Student: This site on a GIY-YIG nuclease family protein from Bacillaceae mixes greasy side chains with a polar, acidic loop. How does a nanobody cover the first while replacing the hydrogen bonds that the second makes with water?

The target is: MYGWLVTDAMIKSSDVGKKGWRTGLPDRGIYRFYNSDGELLYIGWSTVLLERILEHIRGRSSNSKEFHHEISTILITAAKNFDNVFKYNKNVDDVEKLMVRALNPKYNKVFKKGYSNKRKPWK

The starting nanobody is: QVQLVESGGGLVQAGGSLRLSCAASGFTISSASNYWYRQAPGKEREWVAAIFRRGGEKRYADSVKGRFTISRDNAKNTVYLQMNSLKPEDTAVYYCNVLNFEGIVPLEEYWGQGTQVTVSA

Folding the sequences together gives this model.
């Protein structure tokens, strides 16, 4: 099957941080943030995925400080399913770069065409 | 049950036109956002166009601006990608992607199986 992005979980931003919200969710992989209009806002990768999502939602990440209130829906792709999509390159930074270039999220600045910022890629 | 059926691909000469369709059942297309992506052999998948659920705002990749138009027909529950002035570089499998954020059915992401577009010189 050639579904390029497997969605392993879909959660609402309003559910993040509630009792038991982590149950059954992958903790390593790619997350995608969408607003209530279905616009893709941001893509990130993390080895502590659920903590990273919590930081974004609570406004504790500099990478999402200006838009974290816009986040409505979170899609998660577990790391194991991500390897199947990018069988030629298993480097995490290369996979995140590929995703940002392919999907063109609104707020990712690094990895886009014409990027010249010297800061490290974010997680 | 939600289904998503792409159609309208084919072989066309450069400068020609095709209209791709992404027909949805099991949810209302105006309540979802729709993305078109494409992937040429040996290349990475790339975003082509989007239409958002409320307001129907549209976005296009720079490589297709002015040539491609995304639209929605609510009566047919279908999103279209009108592709004009086609170039050999547009040759790819085109994928419809739908994100349904509201309604009685579960909120989910769907991908179509793809439709081949081949543009000959």
């Amino acid at each position: 099957m050639y579904g390029w992005l497997v969605t392993d979980a879909m959660i609402k931003s309003s559910d993040v941080g509630k009792k038991g919200w982590r149950t059954g969710l992958p903790d390593r992989g790619i997350y995608r943030f969408y607003n209530s209009d279905g616009e893709l806002l941001y893509i990130g990768w993390s080895t502590v995925l659920l903590e990273r999502i919590l930081e974004h939602i609570r406004g504790r990440s500099s990478n999402s400080k200006e838009f974290h209130h816009e986040i409505s829906t979170i899609l998660i792709t577990a790391a194991k399913n991500f390897d199947n999509v990018f069988k030629y390159n298993k480097n995490v930074d290369d996979v995140e770069k590929l995703m940002v270039r392919a999907l063109n999220p609104k707020y990712n600045k690094v990895f886009k065409k014409g990027y010249s910022n010297k800061r490290k890629p974010w997680k | 049950q939600v289904q998503l059926v792409e159609s309208g691909g084919g072989l066309v000469q450069a400068g020609g036109s095709l209209r791709l369709s992404c027909a949805a059942s099991g949810f209302t297309i105006s309540s979802a956002s729709n993305y078109w992506y494409r992937q040429a052999p040996g290349k990475e998948r790339e975003w082509v166009a989007a239409i958002f659920r409320r307001g129907g705002e549209k976005r296009y990749a720079d490589s297709v601006k002015g040539r491609f138009t995304i639209s929605r027909d609510n009566a047919k529950n279908t999103v279209y990608l009108q592709m004009n002035s086609l170039k050999p570089e547009d040759t790819a499998v085109y994928y419809c992607n739908v994100l349904n954020f509201e309604g009685i059915v579960p909120l989910e992401e769907y991908w179509g199986q793809g439709t081949q577009v081949t543009v000959s010189a």

Tutor: Every structure and outcome here is computed rather than measured, with changes in binding taken from how a structure prediction model rates each variant's interface. Initially, CDR1 and CDR2 meet the target's S36 to L40 loop, CDR3 lies against target Y34, T73 and L75, and the framework covers target W4, L5 and L103. Each mutant is made from, and compared with, the best design so far, the baseline.

Student: Binder S33 hydrogen-bonds to the backbone of target G38, and binder R53 to that of target S36 and D37. What does S33I/R53N do?

Tutor: It scores far below the baseline, and the model cannot place the binder reliably. Disrupted bonding to the loop is a plausible cause, but the two swaps cannot be separated here.

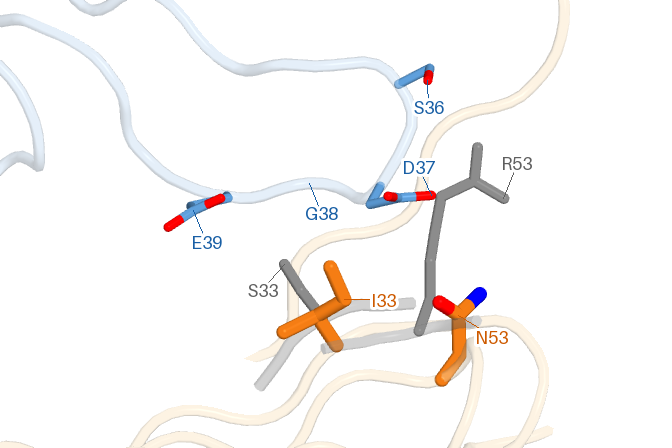
Close-up of S33I/R53N, with old side chains gray, new ones orange, and target S36, D37, G38 and E39 blue. Each close-up shows one of several predicted models, with close polar atoms joined by dashes; the text goes by what most predictions agree on, which may be fewer bonds.

Student: And S33Q alone, at that contact with target G38?

Tutor: Predicted binding is far weaker, with no dependable pose. Glutamine can still hydrogen-bond, so its length may be the trouble this close to the target's backbone.

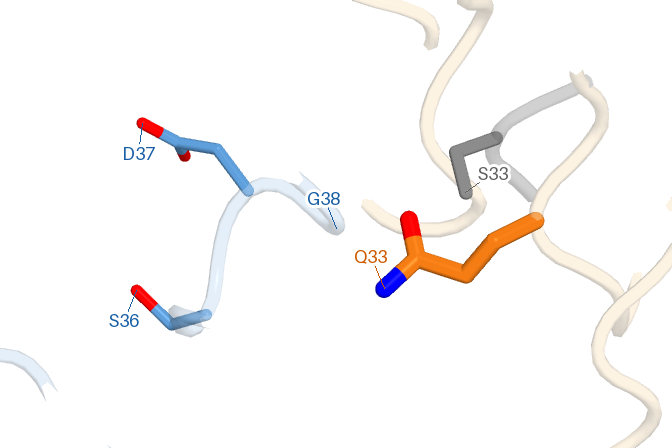
Close-up of S33Q with target S36, D37 and G38.

Student: In CDR3, P106 has no lasting contact and E108 only grazes target M10. What about P106I/E108L?

Tutor: It scores above the baseline, and both swaps carry forward. Binder I106 rests against target Y34 and T73 and hydrogen-bonds through its backbone to T73, while binder L108 finds no regular partner. Replacing proline frees a backbone NH and adds a branched hydrophobic group, which may explain the gain, though neither swap is isolated.

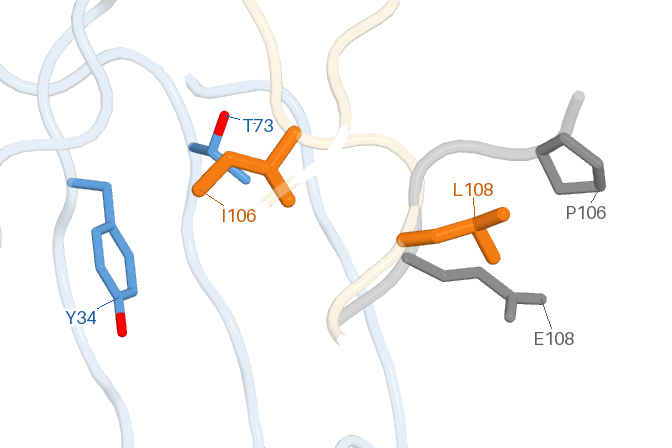
Close-up of P106I/E108L with target Y34 and T73, the old binder laid onto the new pose.

Student: Binder F52 in CDR2 lies against target G38 and E39, and F101 in CDR3 against target S36, D37 and G38. How does F52N/F101L fare?

Tutor: It is a far poorer predicted binder, and its placement is uncertain. Flat rings probably suit the loop's exposed backbone, but either loss could be responsible.

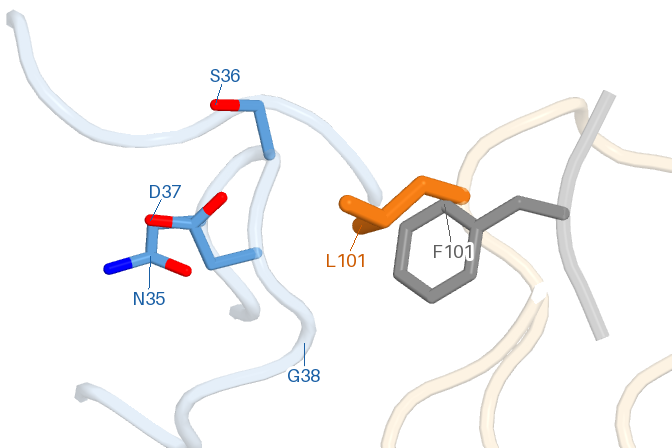
Close-up of F101L with target N35, S36, D37 and G38, the mutant laid onto the earlier pose.

Student: CDR3's V105 touches target K12. What happens with V105Y?

Tutor: It is predicted to strengthen binding and joins the baseline. The tyrosine keeps target K12, reaches S72 and hydrogen-bonds to S14. A ring tipped with a hydroxyl seems to suit a patch made of lysine's hydrocarbon stem and small polar side chains.

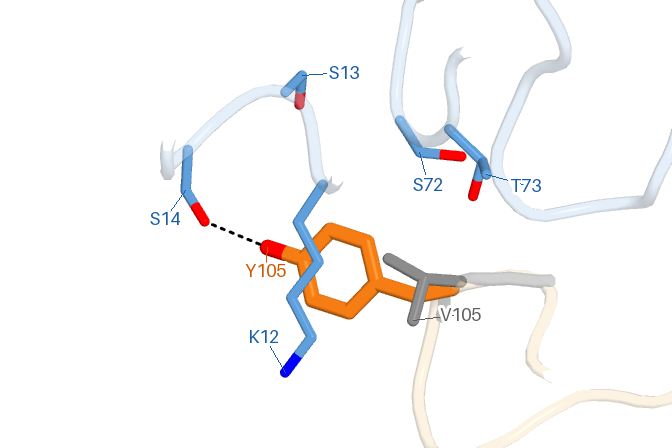
Close-up of V105Y with target K12, S13, S14, S72 and T73.

Student: Binder S33 now bonds to the backbone of target D37, and binder F101 covers target S36 and G38. What of S33L/F101H?

Tutor: It is expected to be a much weaker binder, and no trustworthy pose emerges. Leucine may crowd the loop, histidine may be too polar a cover, or both.

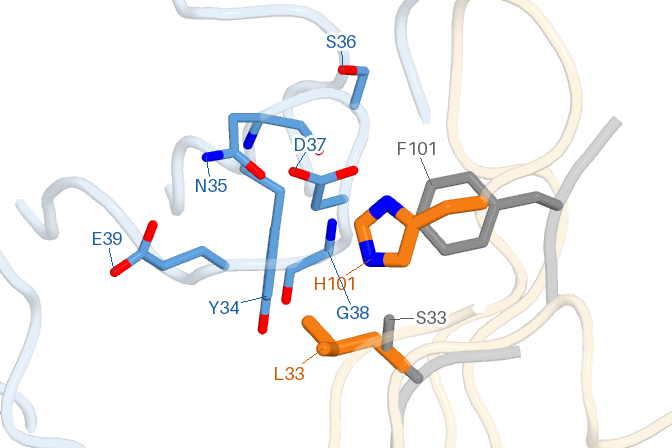
Close-up of S33L/F101H with target Y34 through E39, the mutant laid onto the earlier pose.

Student: Binder I106 contacts target M10, Y34 and T73. How does I106M compare?

Tutor: It scores far below the baseline. Methionine holds none of those contacts steadily, and the backbone bond to target T73 goes too. Hydrophobicity alone seems insufficient, so isoleucine's compact, branched shape may matter.

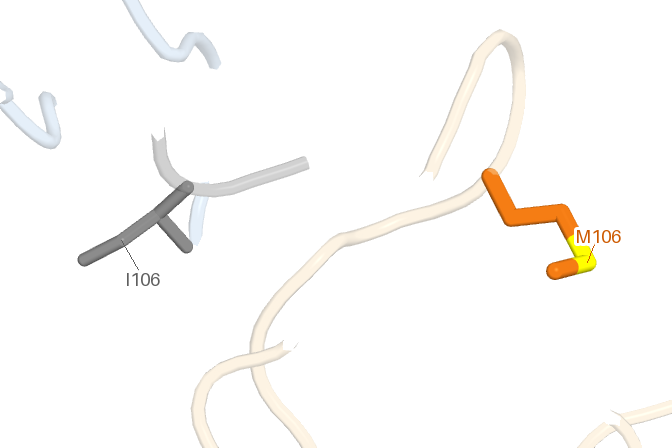
Close-up of I106M, the old binder laid onto the new pose.

Student: Its CDR3 neighbour L107 just brushes target M10. What does L107P do?

Tutor: Predicted binding is much weaker. Proline grazes target A9, the pose shifts, and binder I104 loses its contacts with target S36 and S72. Proline's constrained backbone probably reshapes this stretch of CDR3.

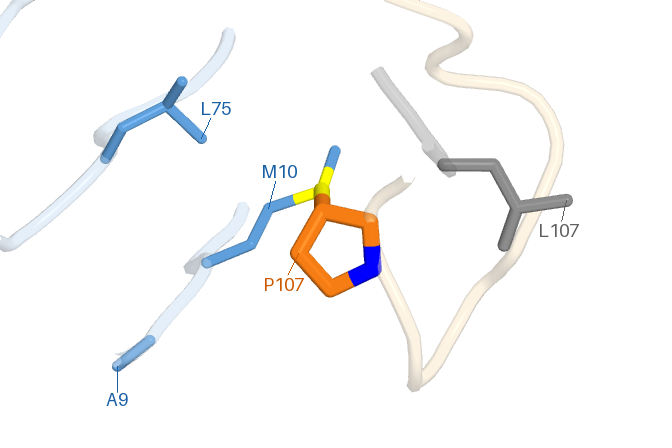
Close-up of L107P with target A9, M10 and L75.

Student: What about F101A, where the binder's ring meets target S36 and G38?

Tutor: It is predicted to weaken binding greatly, leaving no reliable placement. This single swap suggests that a methyl group cannot replace the ring's broad contact with the loop.

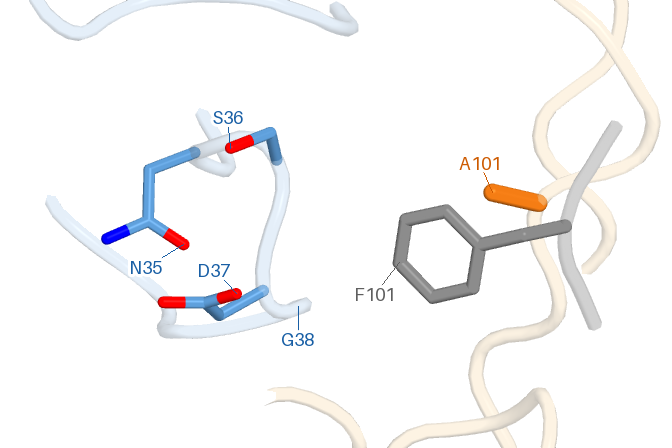
Close-up of F101A with target N35 through G38, the mutant laid onto the earlier pose.

Student: Binder L107 skims target M10, and Y110, also in CDR3, has no consistent partner. And L107N/Y110F?

Tutor: That mutant scores far below the baseline. Neither new residue settles against the target, while binder L99 loses target G38 and binder I104 loses target S36. The swapped residues' own contacts don't explain so large a drop.

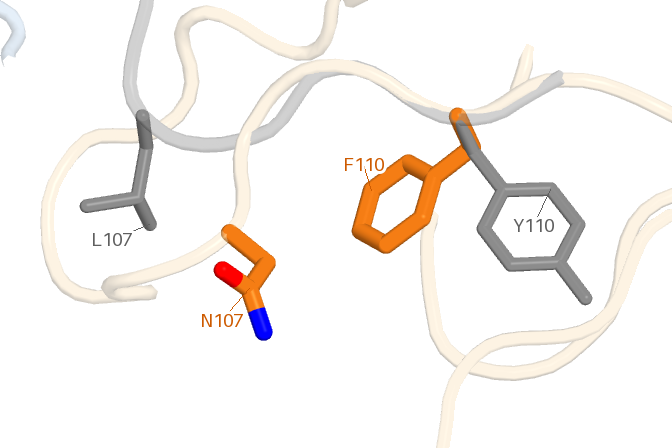
Close-up of L107N/Y110F, the old binder laid onto the new pose.

Student: How does I106T do, at the binder's contact with target M10, Y34 and T73?

Tutor: It is a much poorer predicted binder. Threonine only brushes target M10, and binder I104 loses its backbone bond to target S72. Threonine is branched but smaller and polar, so, taken with methionine, it suggests that this position needs both shape and hydrophobic bulk.

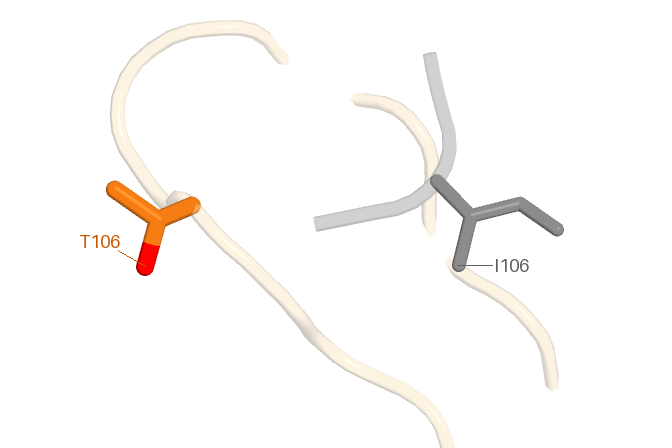
Close-up of I106T, the old binder laid onto the new pose.

Student: Binder Y105 touches target K12 and S72 and bonds to S14. What does Y105M give?

Tutor: Predicted binding is weaker. Methionine lies against target M10, I11, K12 and T73, but makes no bond to S14. The new packing apparently fails to make up for the ring and its hydroxyl.

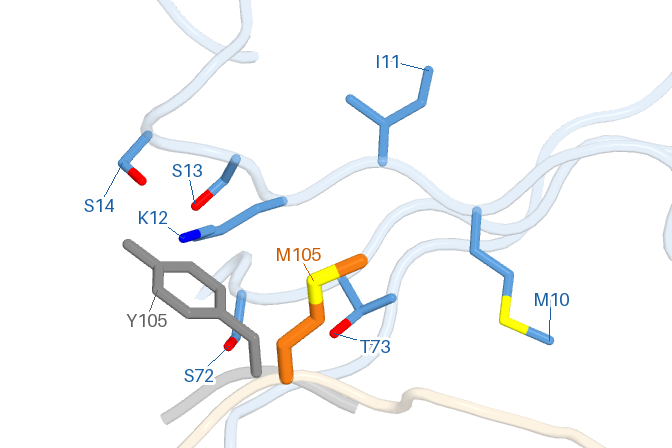
Close-up of Y105M with target M10 through S14, S72 and T73.

Student: CDR3's I104 touches target S36 and bonds through its backbone to S72, while binder I106 sits on target M10, Y34 and T73. What about I104A/I106T?

Tutor: It scores far below the baseline. Alanine has no stable contact, threonine merely skims target M10, and binder Y105 loses its bond to target S14. I106T alone already causes a large drop, so alanine's share is unknown.

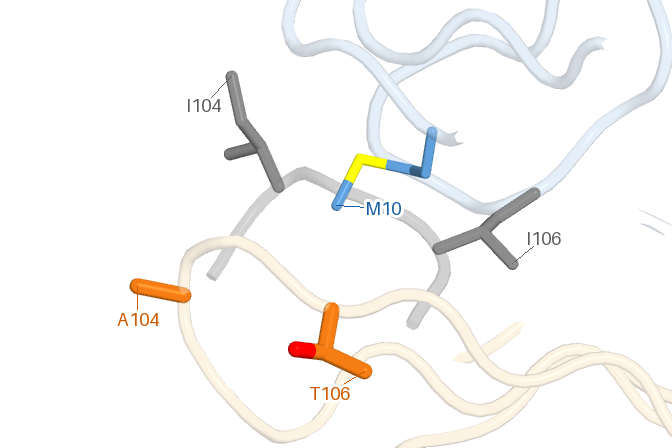
Close-up of I104A/I106T with target M10, the old binder laid onto the new pose.

Student: And F101E, at the ring lying over target S36 and G38?

Tutor: It is expected to be a far weaker binder, and the model settles on no pose. A negative charge near target D37 and E39 may be repelled, but alanine's result suggests that losing the ring is enough.

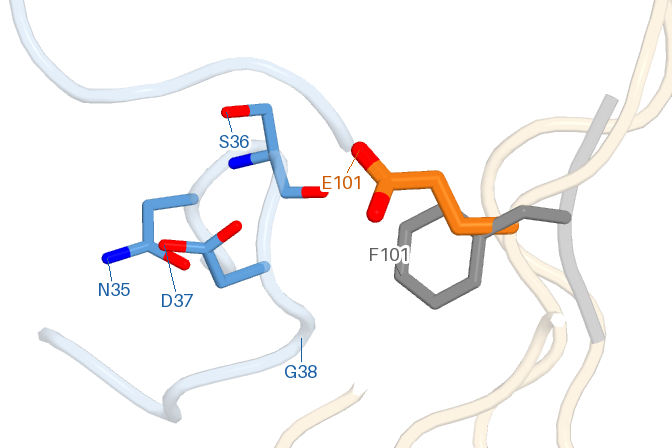
Close-up of F101E with target N35 through G38, the mutant laid onto the earlier pose.

Student: CDR2's R53 bonds to the backbone of target S36 and leans on D37. How does R53M fare?

Tutor: Predicted binding is far weaker, with no convincing placement. Methionine keeps a long chain but lacks arginine's hydrogen-bond donors and positive charge, which probably suit this acidic loop.

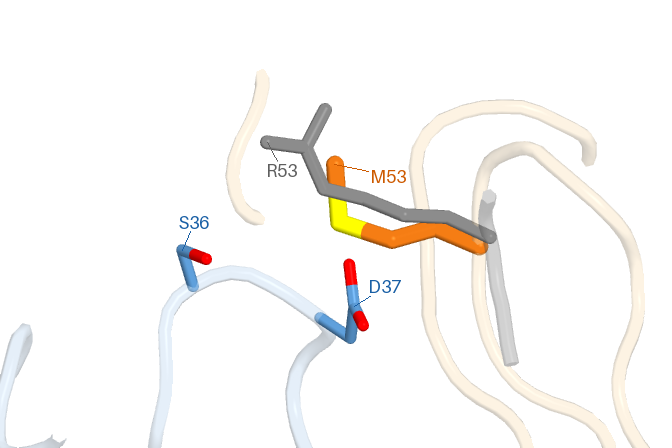
Close-up of R53M with target S36 and D37.

Student: What does S33A do to the serine that bonds to target D37's backbone?

Tutor: It scores below the baseline. Alanine sits against target G38 but cannot make that bond. Together with glutamine's larger drop, this suggests that both small size and a hydroxyl count here.

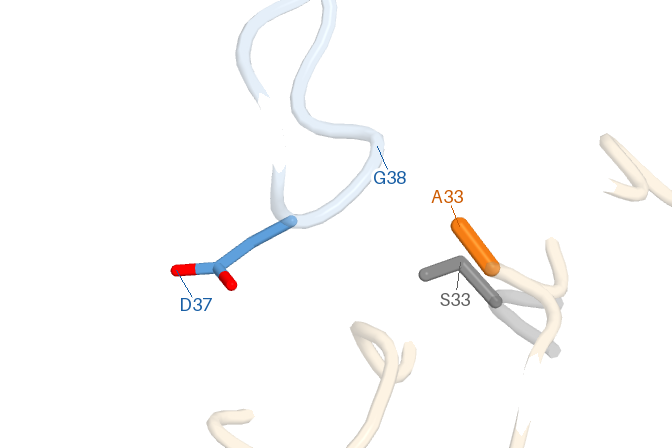
Close-up of S33A with target D37 and G38.

Student: And L107T, where the binder's leucine lightly touches target M10?

Tutor: It is a better predicted binder and becomes the baseline. Threonine also just grazes M10, but binder I106 now reaches target L75. The benefit may be indirect, with threonine favoring a CDR3 shape that seats its neighbour better, whereas proline seems to distort it.

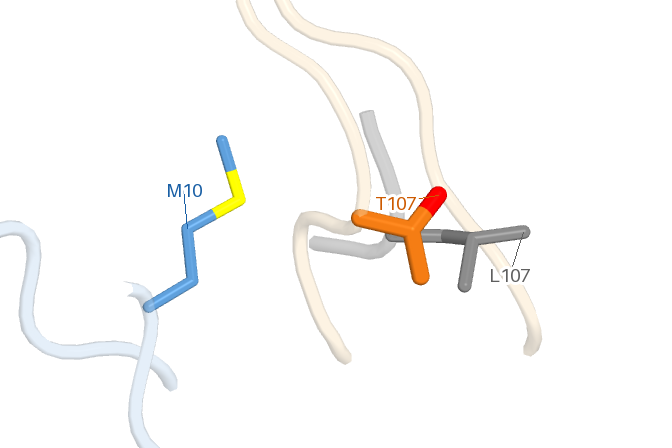
Close-up of L107T with target M10.

Student: Which design comes out best overall?

Tutor: The one carrying V105Y/P106I/L107T/E108L, which scores far above the start and has a confidently predicted interface.

Its sequence is: QVQLVESGGGLVQAGGSLRLSCAASGFTISSASNYWYRQAPGKEREWVAAIFRRGGEKRYADSVKGRFTISRDNAKNTVYLQMNSLKPEDTAVYYCNVLNFEGIYITLEYWGQGTQVTVSA

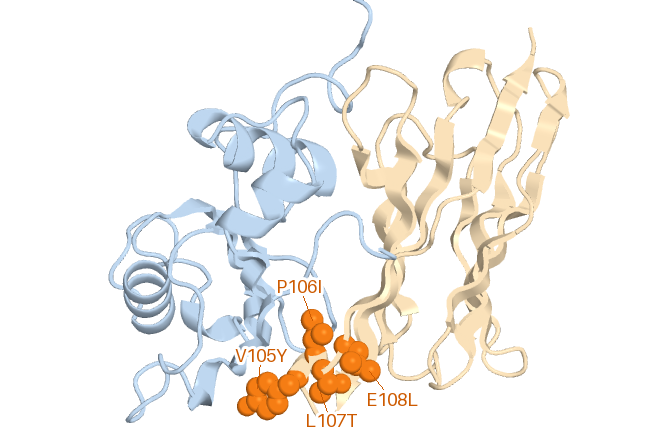
The whole final complex, with the target pale blue, the binder pale orange and side chains that differ from the start as orange spheres.

Student: So what does this target want from a binder?

Tutor: At the target's S36 to L40 loop, the predictions favor a small hydroxyl side chain at binder position 33, arginine at 53 and phenylalanine at 101. Binder Y35, F52 and R54 also meet that loop, binder E109 pairs with target R32, and the framework covers target W4, L5 and L103, though no mutant isolates those contributions.

Along the target's strands, they favor tyrosine at binder 105 to reach target S14, isoleucine at 106 to cover target M10, Y34, T73 and L75, and threonine beside it at 107, with the backbones of binder 104 and 106 bonding to target S72 and T73. In the binder, they argue against bulk at 33, losing the arginine at 53 or the ring at 101, a flexible or polar side chain at 106, and proline at 107.